Researcher: The target is Protein RADIALIS-like 4, from Mesangiospermae.

Target sequence: MASSSMSTSSWTAREDKQFEMALAKFDKDTPDRWQKIARAVGGKSTEEVKRHYELLLRDVNDIESGRYPQPRYRNTN

Starting nanobody, numbered sequentially along the chain: QVQLVESGGGLVQVGGSLRLSCVVSGSSFRLHFVGWYRQAPGKRREMVADITLRGYTDYAGSVKGRFTISRDNAKKTSYLQMNNVKPEDTGVYYCRLSLLGDYWGQGTQVTVSS

Folding the sequences together gives this model.
Amino acid sequence: MASSSMSTSSWTAREDKQFEMALAKFDKDTPDRWQKIARAVGGKSTEEVKRHYELLLRDVNDIESGRYPQPRYRNTN
Amino acid sequence: QVQLVESGGGLVQVGGSLRLSCVVSGSSFRLHFVGWYRQAPGKRREMVADITLRGYTDYAGSVKGRFTISRDNAKKTSYLQMNNVKPEDTGVYYCRLSLLGDYWGQGTQVTVSS
């Protein structure tokens, strides 16, 4: 038995677009960086955007290192 | 080692067009954000345009509608198309790779003349 609760659709295409644009714009490691990014995305907490960033970097680093990547960043929506 | 080489700068008349190129070696180009920045004499370096991994773009207000950033991942190249140039567009233009590392080119001069 499979249920709809096993879906990984937690980020929409619009949210991912806003995330990437905000990440490129707010590129300095200031205390308010993640608050600015979360505000730009809308509907995500600072913790959620930090986690999304960690998944992105993990995927990028896996690809650069030649590992067999599991696309964690792209699994949302 | 990562190297970024800008080209296509030069003299251009007001209202004219110019296309800058940034060719990258030593990296998996597609895994970086790309930015174009400029610096006029006596001024701070400022963002002009950037483009993300998925190709989403953003622009400084002063160049919106006139400049277009693009990337060709197969050629490891970013382009900045500059249309309807103005005297305030004069400066040294730098490309930048970010997200994984932070790398800058040496710059190419753009001079807008009347």

Modeller: All structures and binding effects here come from computation, not measurement.

Researcher: What do the binder swaps L53Y and L100F do?

Modeller: Predicted binding is weaker. At the start, L53 in CDR2 makes a backbone hydrogen bond to target E20, while L100 in CDR3 rests against target V60 and E64. With both rings, the binder has no reliable placement, so the starting design remains the current lead.

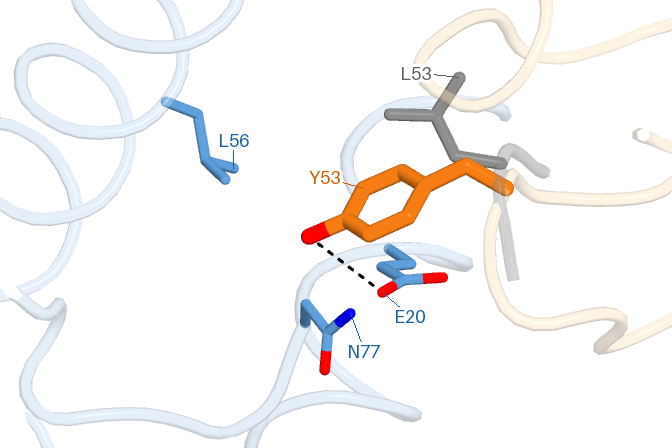
L53Y near target E20 and L56, with the old side chain gray, the new one orange and target residues blue. These views use one predicted model apiece and draw its polar contacts as dashes; the description keeps to bonds found in a majority of the models.

Researcher: And L31A with F33L, in CDR1?

Modeller: The pair is predicted to be damaging. L31 lies against target V60, I63 and E64, and F33 against target L23 and A24. Smaller side chains may cover these patches poorly, though their placement is uncertain.

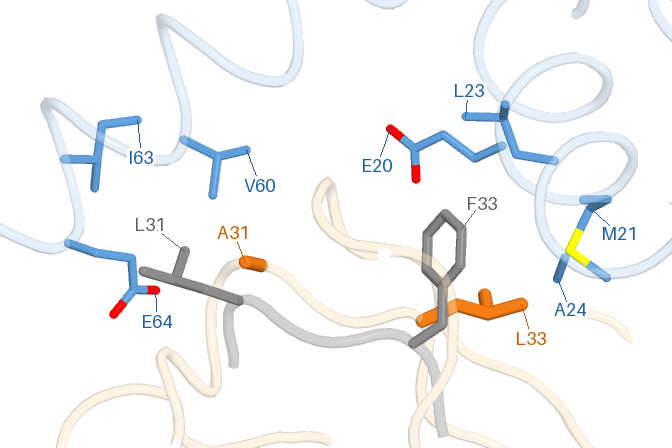
L31A and F33L near target L23, A24, V60, I63 and E64.

Researcher: What about F33Y with L53Y?

Modeller: Predicted binding weakens, with no dependable pose. F33Y adds a hydroxyl where the ring meets nonpolar target L23 and A24, but L53Y, also present in the first variant, could be responsible.

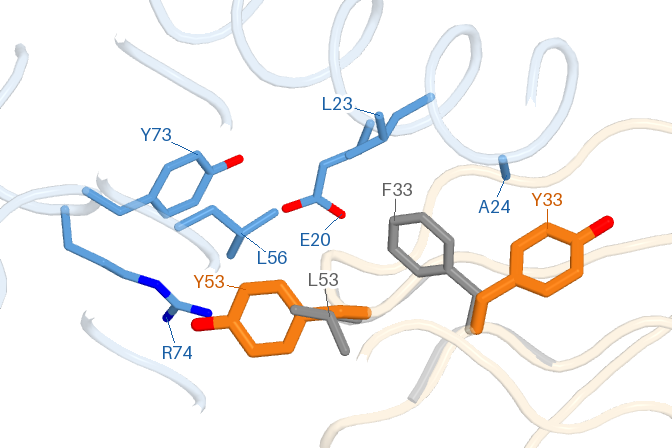
F33Y and L53Y overlaid on the earlier pose, near target E20, L23 and A24.

Researcher: How do R96Y and L100Q fare?

Modeller: They are predicted to be tolerated, with binding about unchanged. Y96 loses arginine's salt bridge to target D27. The binder shifts, and position 100 leaves target V60 and E64 for a backbone-to-backbone hydrogen bond with target A24. Binder R30 gains a hydrogen bond to target N61 and a salt bridge to E64, perhaps compensating. The current lead stays.

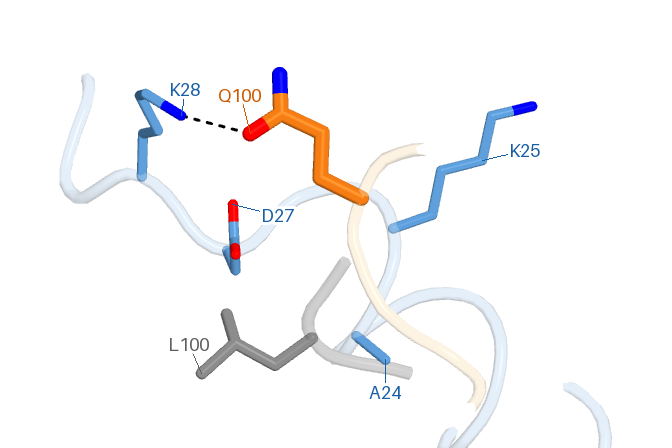
L100Q near target A24 and D27, with the old binder overlaid on the new pose.

Researcher: What happens with F33T and Y56N?

Modeller: Predicted binding is weaker. Y56 lies across target K17, E20 and M21, and F33 covers target L23 and A24. Small polar replacements probably give up much of that packing, although no trustworthy pose emerges.

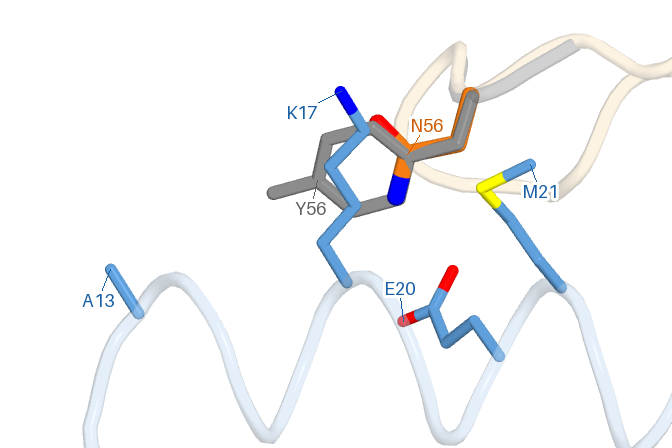
Y56N overlaid on the earlier pose, near target K17, E20 and M21.

Researcher: And Y56D with L100Y?

Modeller: This variant is predicted to be damaging, and its contacts are unresolved. Aspartate might pair with target K17, but it removes a ring and could repel target E20. Tyrosine may also fit poorly where L100 meets target V60 and E64.

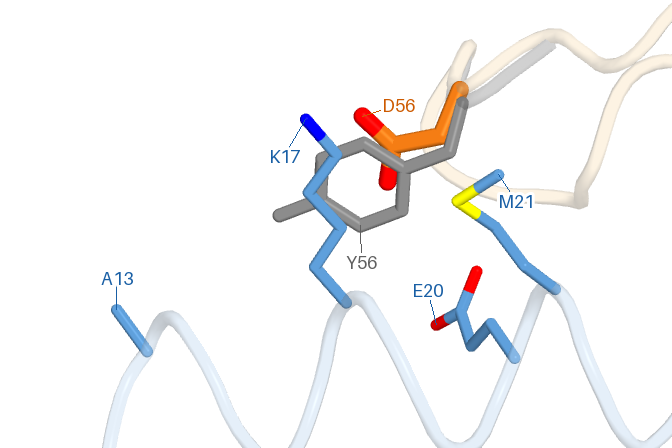
Y56D overlaid on the earlier pose, near target K17, E20 and M21.

Researcher: What about T52F with L100T?

Modeller: Predicted binding is much stronger, making this the current lead. T52 hydrogen-bonds to target E20; F52 gives up that bond but lies against both E20 and M21. T100 keeps no stable contact. Binder R54 trades its salt bridge with target E20 for one with D59 and reaches target L56. At target E64, a salt bridge from binder R30 replaces a hydrogen bond from binder S28. A ring plausibly suits methionine and glutamate's hydrocarbon stem, but neither swap is tested alone.

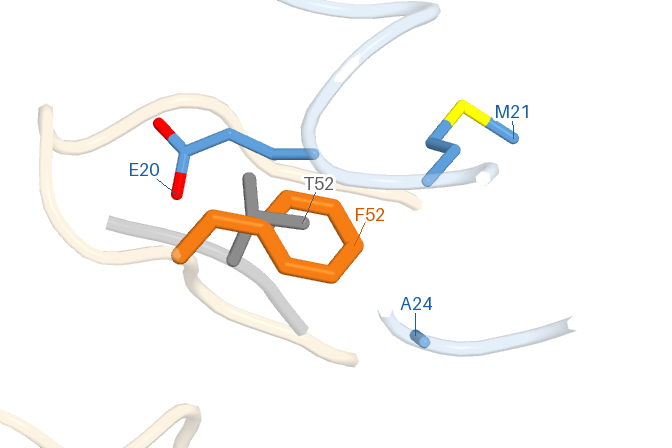
T52F near target E20, M21 and A24.

Researcher: From there, what do R30E and L53N do?

Modeller: They are predicted to be severely damaging, leaving no reliable pose. R30 pairs with target E64, which glutamate would likely repel. L53 now sits against target L56 and V60, a nonpolar surface that probably suits asparagine poorly.

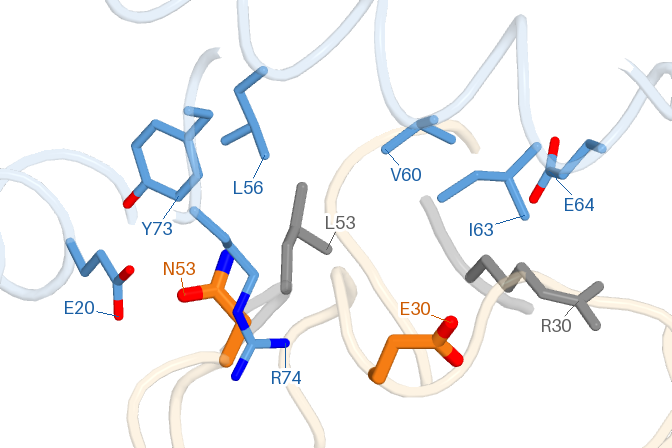
R30E and L53N near target E20, L56, V60 and E64.

Researcher: And L31V with L99K?

Modeller: Predicted binding is far weaker. L31 leans on target V60 and N61, whereas V31 only grazes target L57. Position 99 moves from target Y53 to A24. As the binder shifts, its F33 loses target E20 and L23, and a new salt bridge from binder D58 to target K17 apparently cannot compensate.

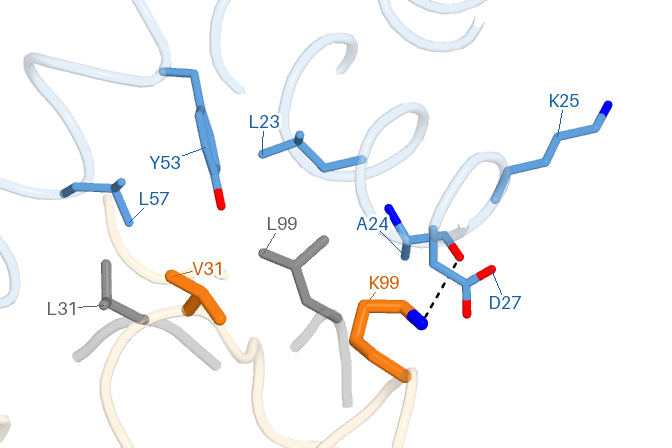
L31V and L99K near target A24, Y53 and L57, with the old binder overlaid on the new pose.

Researcher: How about R54N with L99M?

Modeller: Predicted binding becomes much weaker, with no clear placement. R54 forms salt bridges with target D16 and D59, which short, neutral asparagine cannot make. Methionine may also disturb the contact L99 has with target Y53.

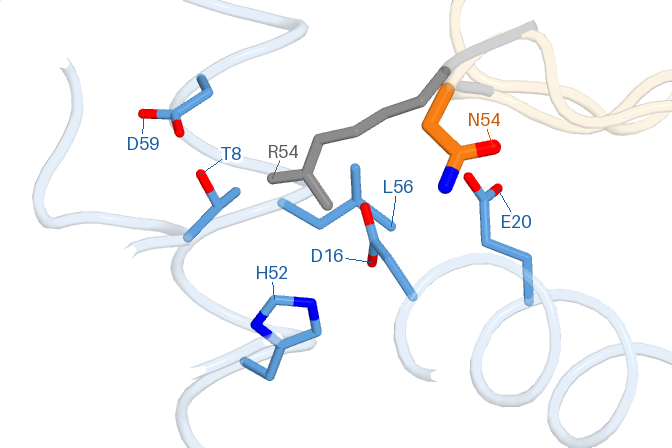
R54N overlaid on the earlier pose, near target D16, E20, L56 and D59.

Researcher: What do R30A and F52T do?

Modeller: This pair is predicted to be highly damaging. It removes the charge facing target E64 and the ring covering target E20 and M21. The new pose is uncertain, and either loss could matter.

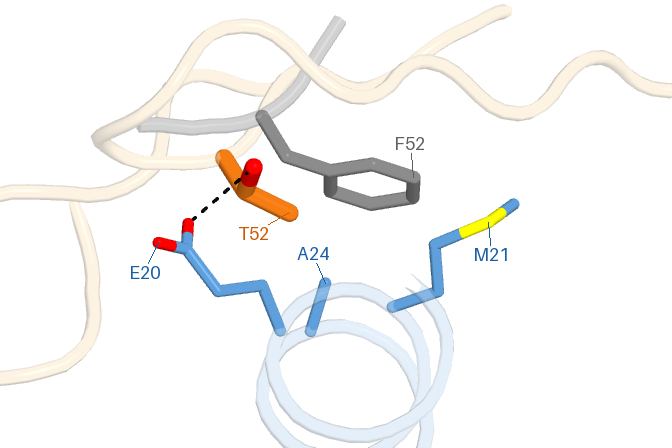
F52T near target E20, M21 and A24.

Researcher: And R30L with L31V?

Modeller: Predicted binding is much weaker. L30 still touches target E64 but cannot form arginine's salt bridge, and the shorter V31 only brushes target V60, N61 and E64. Binder S28 regains its hydrogen bond to target E64, seemingly too little to offset the lost charge and reach.

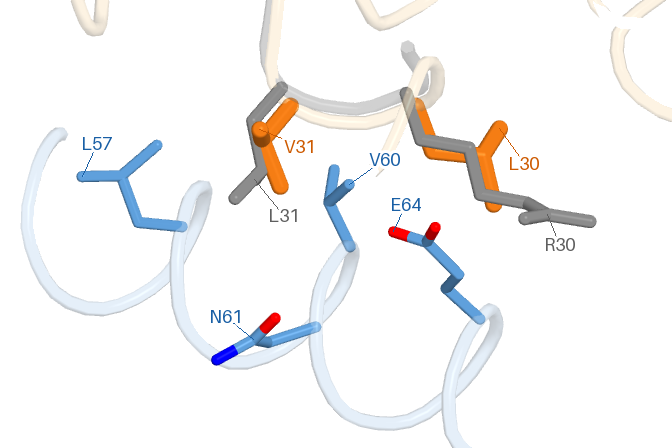
R30L and L31V near target V60, N61 and E64.

Researcher: What if R30L comes with L99H?

Modeller: That is predicted to be very damaging, without a dependable pose. Leucine again cannot form the salt bridge to target E64, and the more polar histidine may suit target Y53 less well than L99 does.

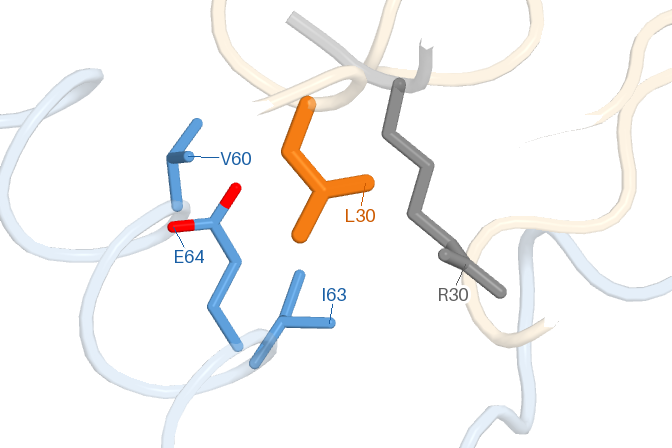
R30L near target V60, I63 and E64.

Researcher: How do D58N and T100L fare?

Modeller: They are predicted to be advantageous, and both enter the current lead. D58 only skims target M21, while N58 settles against it. The restored L100 lightly touches target Y53, where threonine has no stable contact. A neutral amide may sit more easily beside methionine than a charge does, but either swap could contribute.

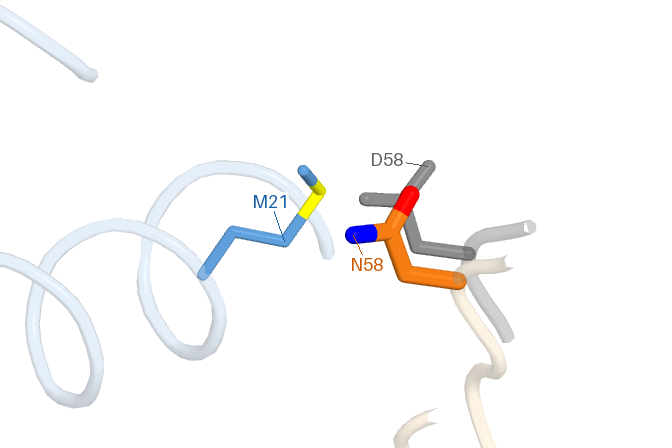
D58N near target M21.

Researcher: What about L31H with F33I?

Modeller: Predicted binding is far weaker, and the binder cannot be placed reliably. Histidine brings polarity to where L31 meets target V60 and N61. Branched isoleucine probably cannot match the flat face of F33 against target E20, L23 and A24.

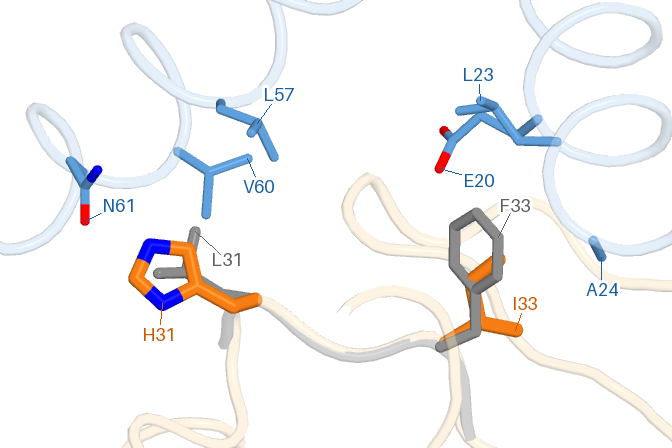
L31H and F33I overlaid on the earlier pose, near target L23, A24, V60 and N61.

Researcher: And F33M with Y56N?

Modeller: Together they are predicted to be severely damaging. Y56 now hydrogen-bonds to target D16 and lies along D16 and K17. Asparagine may fall short, while flexible methionine may poorly replace the ring over target L23 and A24. No reliable pose separates these possibilities.

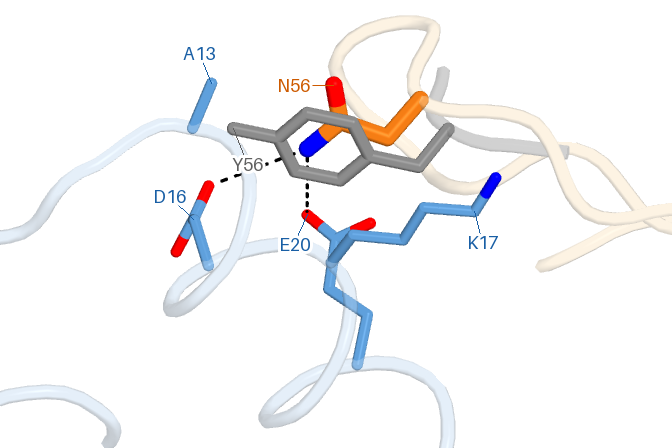
Y56N near target D16, K17 and E20.

Researcher: What do L31F and L53I do?

Modeller: Predicted binding is much weaker. F31 retains leucine's contacts with target V60 and N61. I53 keeps the backbone hydrogen bond to target E20 and the contact with L56, but loses target V60. Such modest contact changes do not fully explain so large a drop.

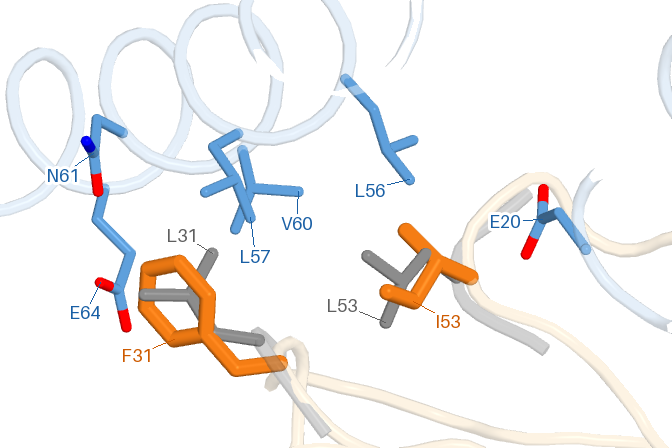
L31F and L53I near target E20, L56, V60 and N61.

Researcher: Which design is best overall?

Modeller: The one carrying T52F and D58N, with position 100 back to leucine. Its modelled interface is confident, and predicted binding is much stronger than at the start.

Final sequence: QVQLVESGGGLVQVGGSLRLSCVVSGSSFRLHFVGWYRQAPGKRREMVADIFLRGYTNYAGSVKGRFTISRDNAKKTSYLQMNNVKPEDTGVYYCRLSLLGDYWGQGTQVTVSS

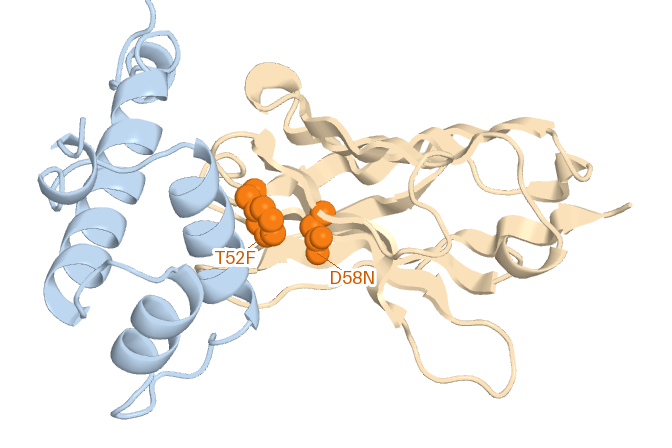
The final complex, with the target pale blue, the binder pale orange and side chains that differ from the start as orange spheres.

Researcher: What does this target want from a binder?

Modeller: The predictions favor aromatic rings along the target's helical stretch from D16 to A24: binder F33 over target L23 and A24, F52 over target E20 and M21, and Y56 at target D16 and K17. Neutral binder N58 adds contact with target M21.

They also favor leucines at binder positions 31, 53 and 99, covering target Y53, L56, V60 and N61. Arginines supply complementary charge, with binder R30 meeting target E64 and binder R54 meeting target D16 and D59. Binder positions 53 and 54 also make backbone hydrogen bonds to target E20.

Because every swap comes paired, these individual preferences are inferences. The predictions argue against removing the rings, neutralizing or reversing the arginines' charge, or making those leucines smaller, bulkier or polar. Even a similar hydrophobic side chain is not a safe substitute.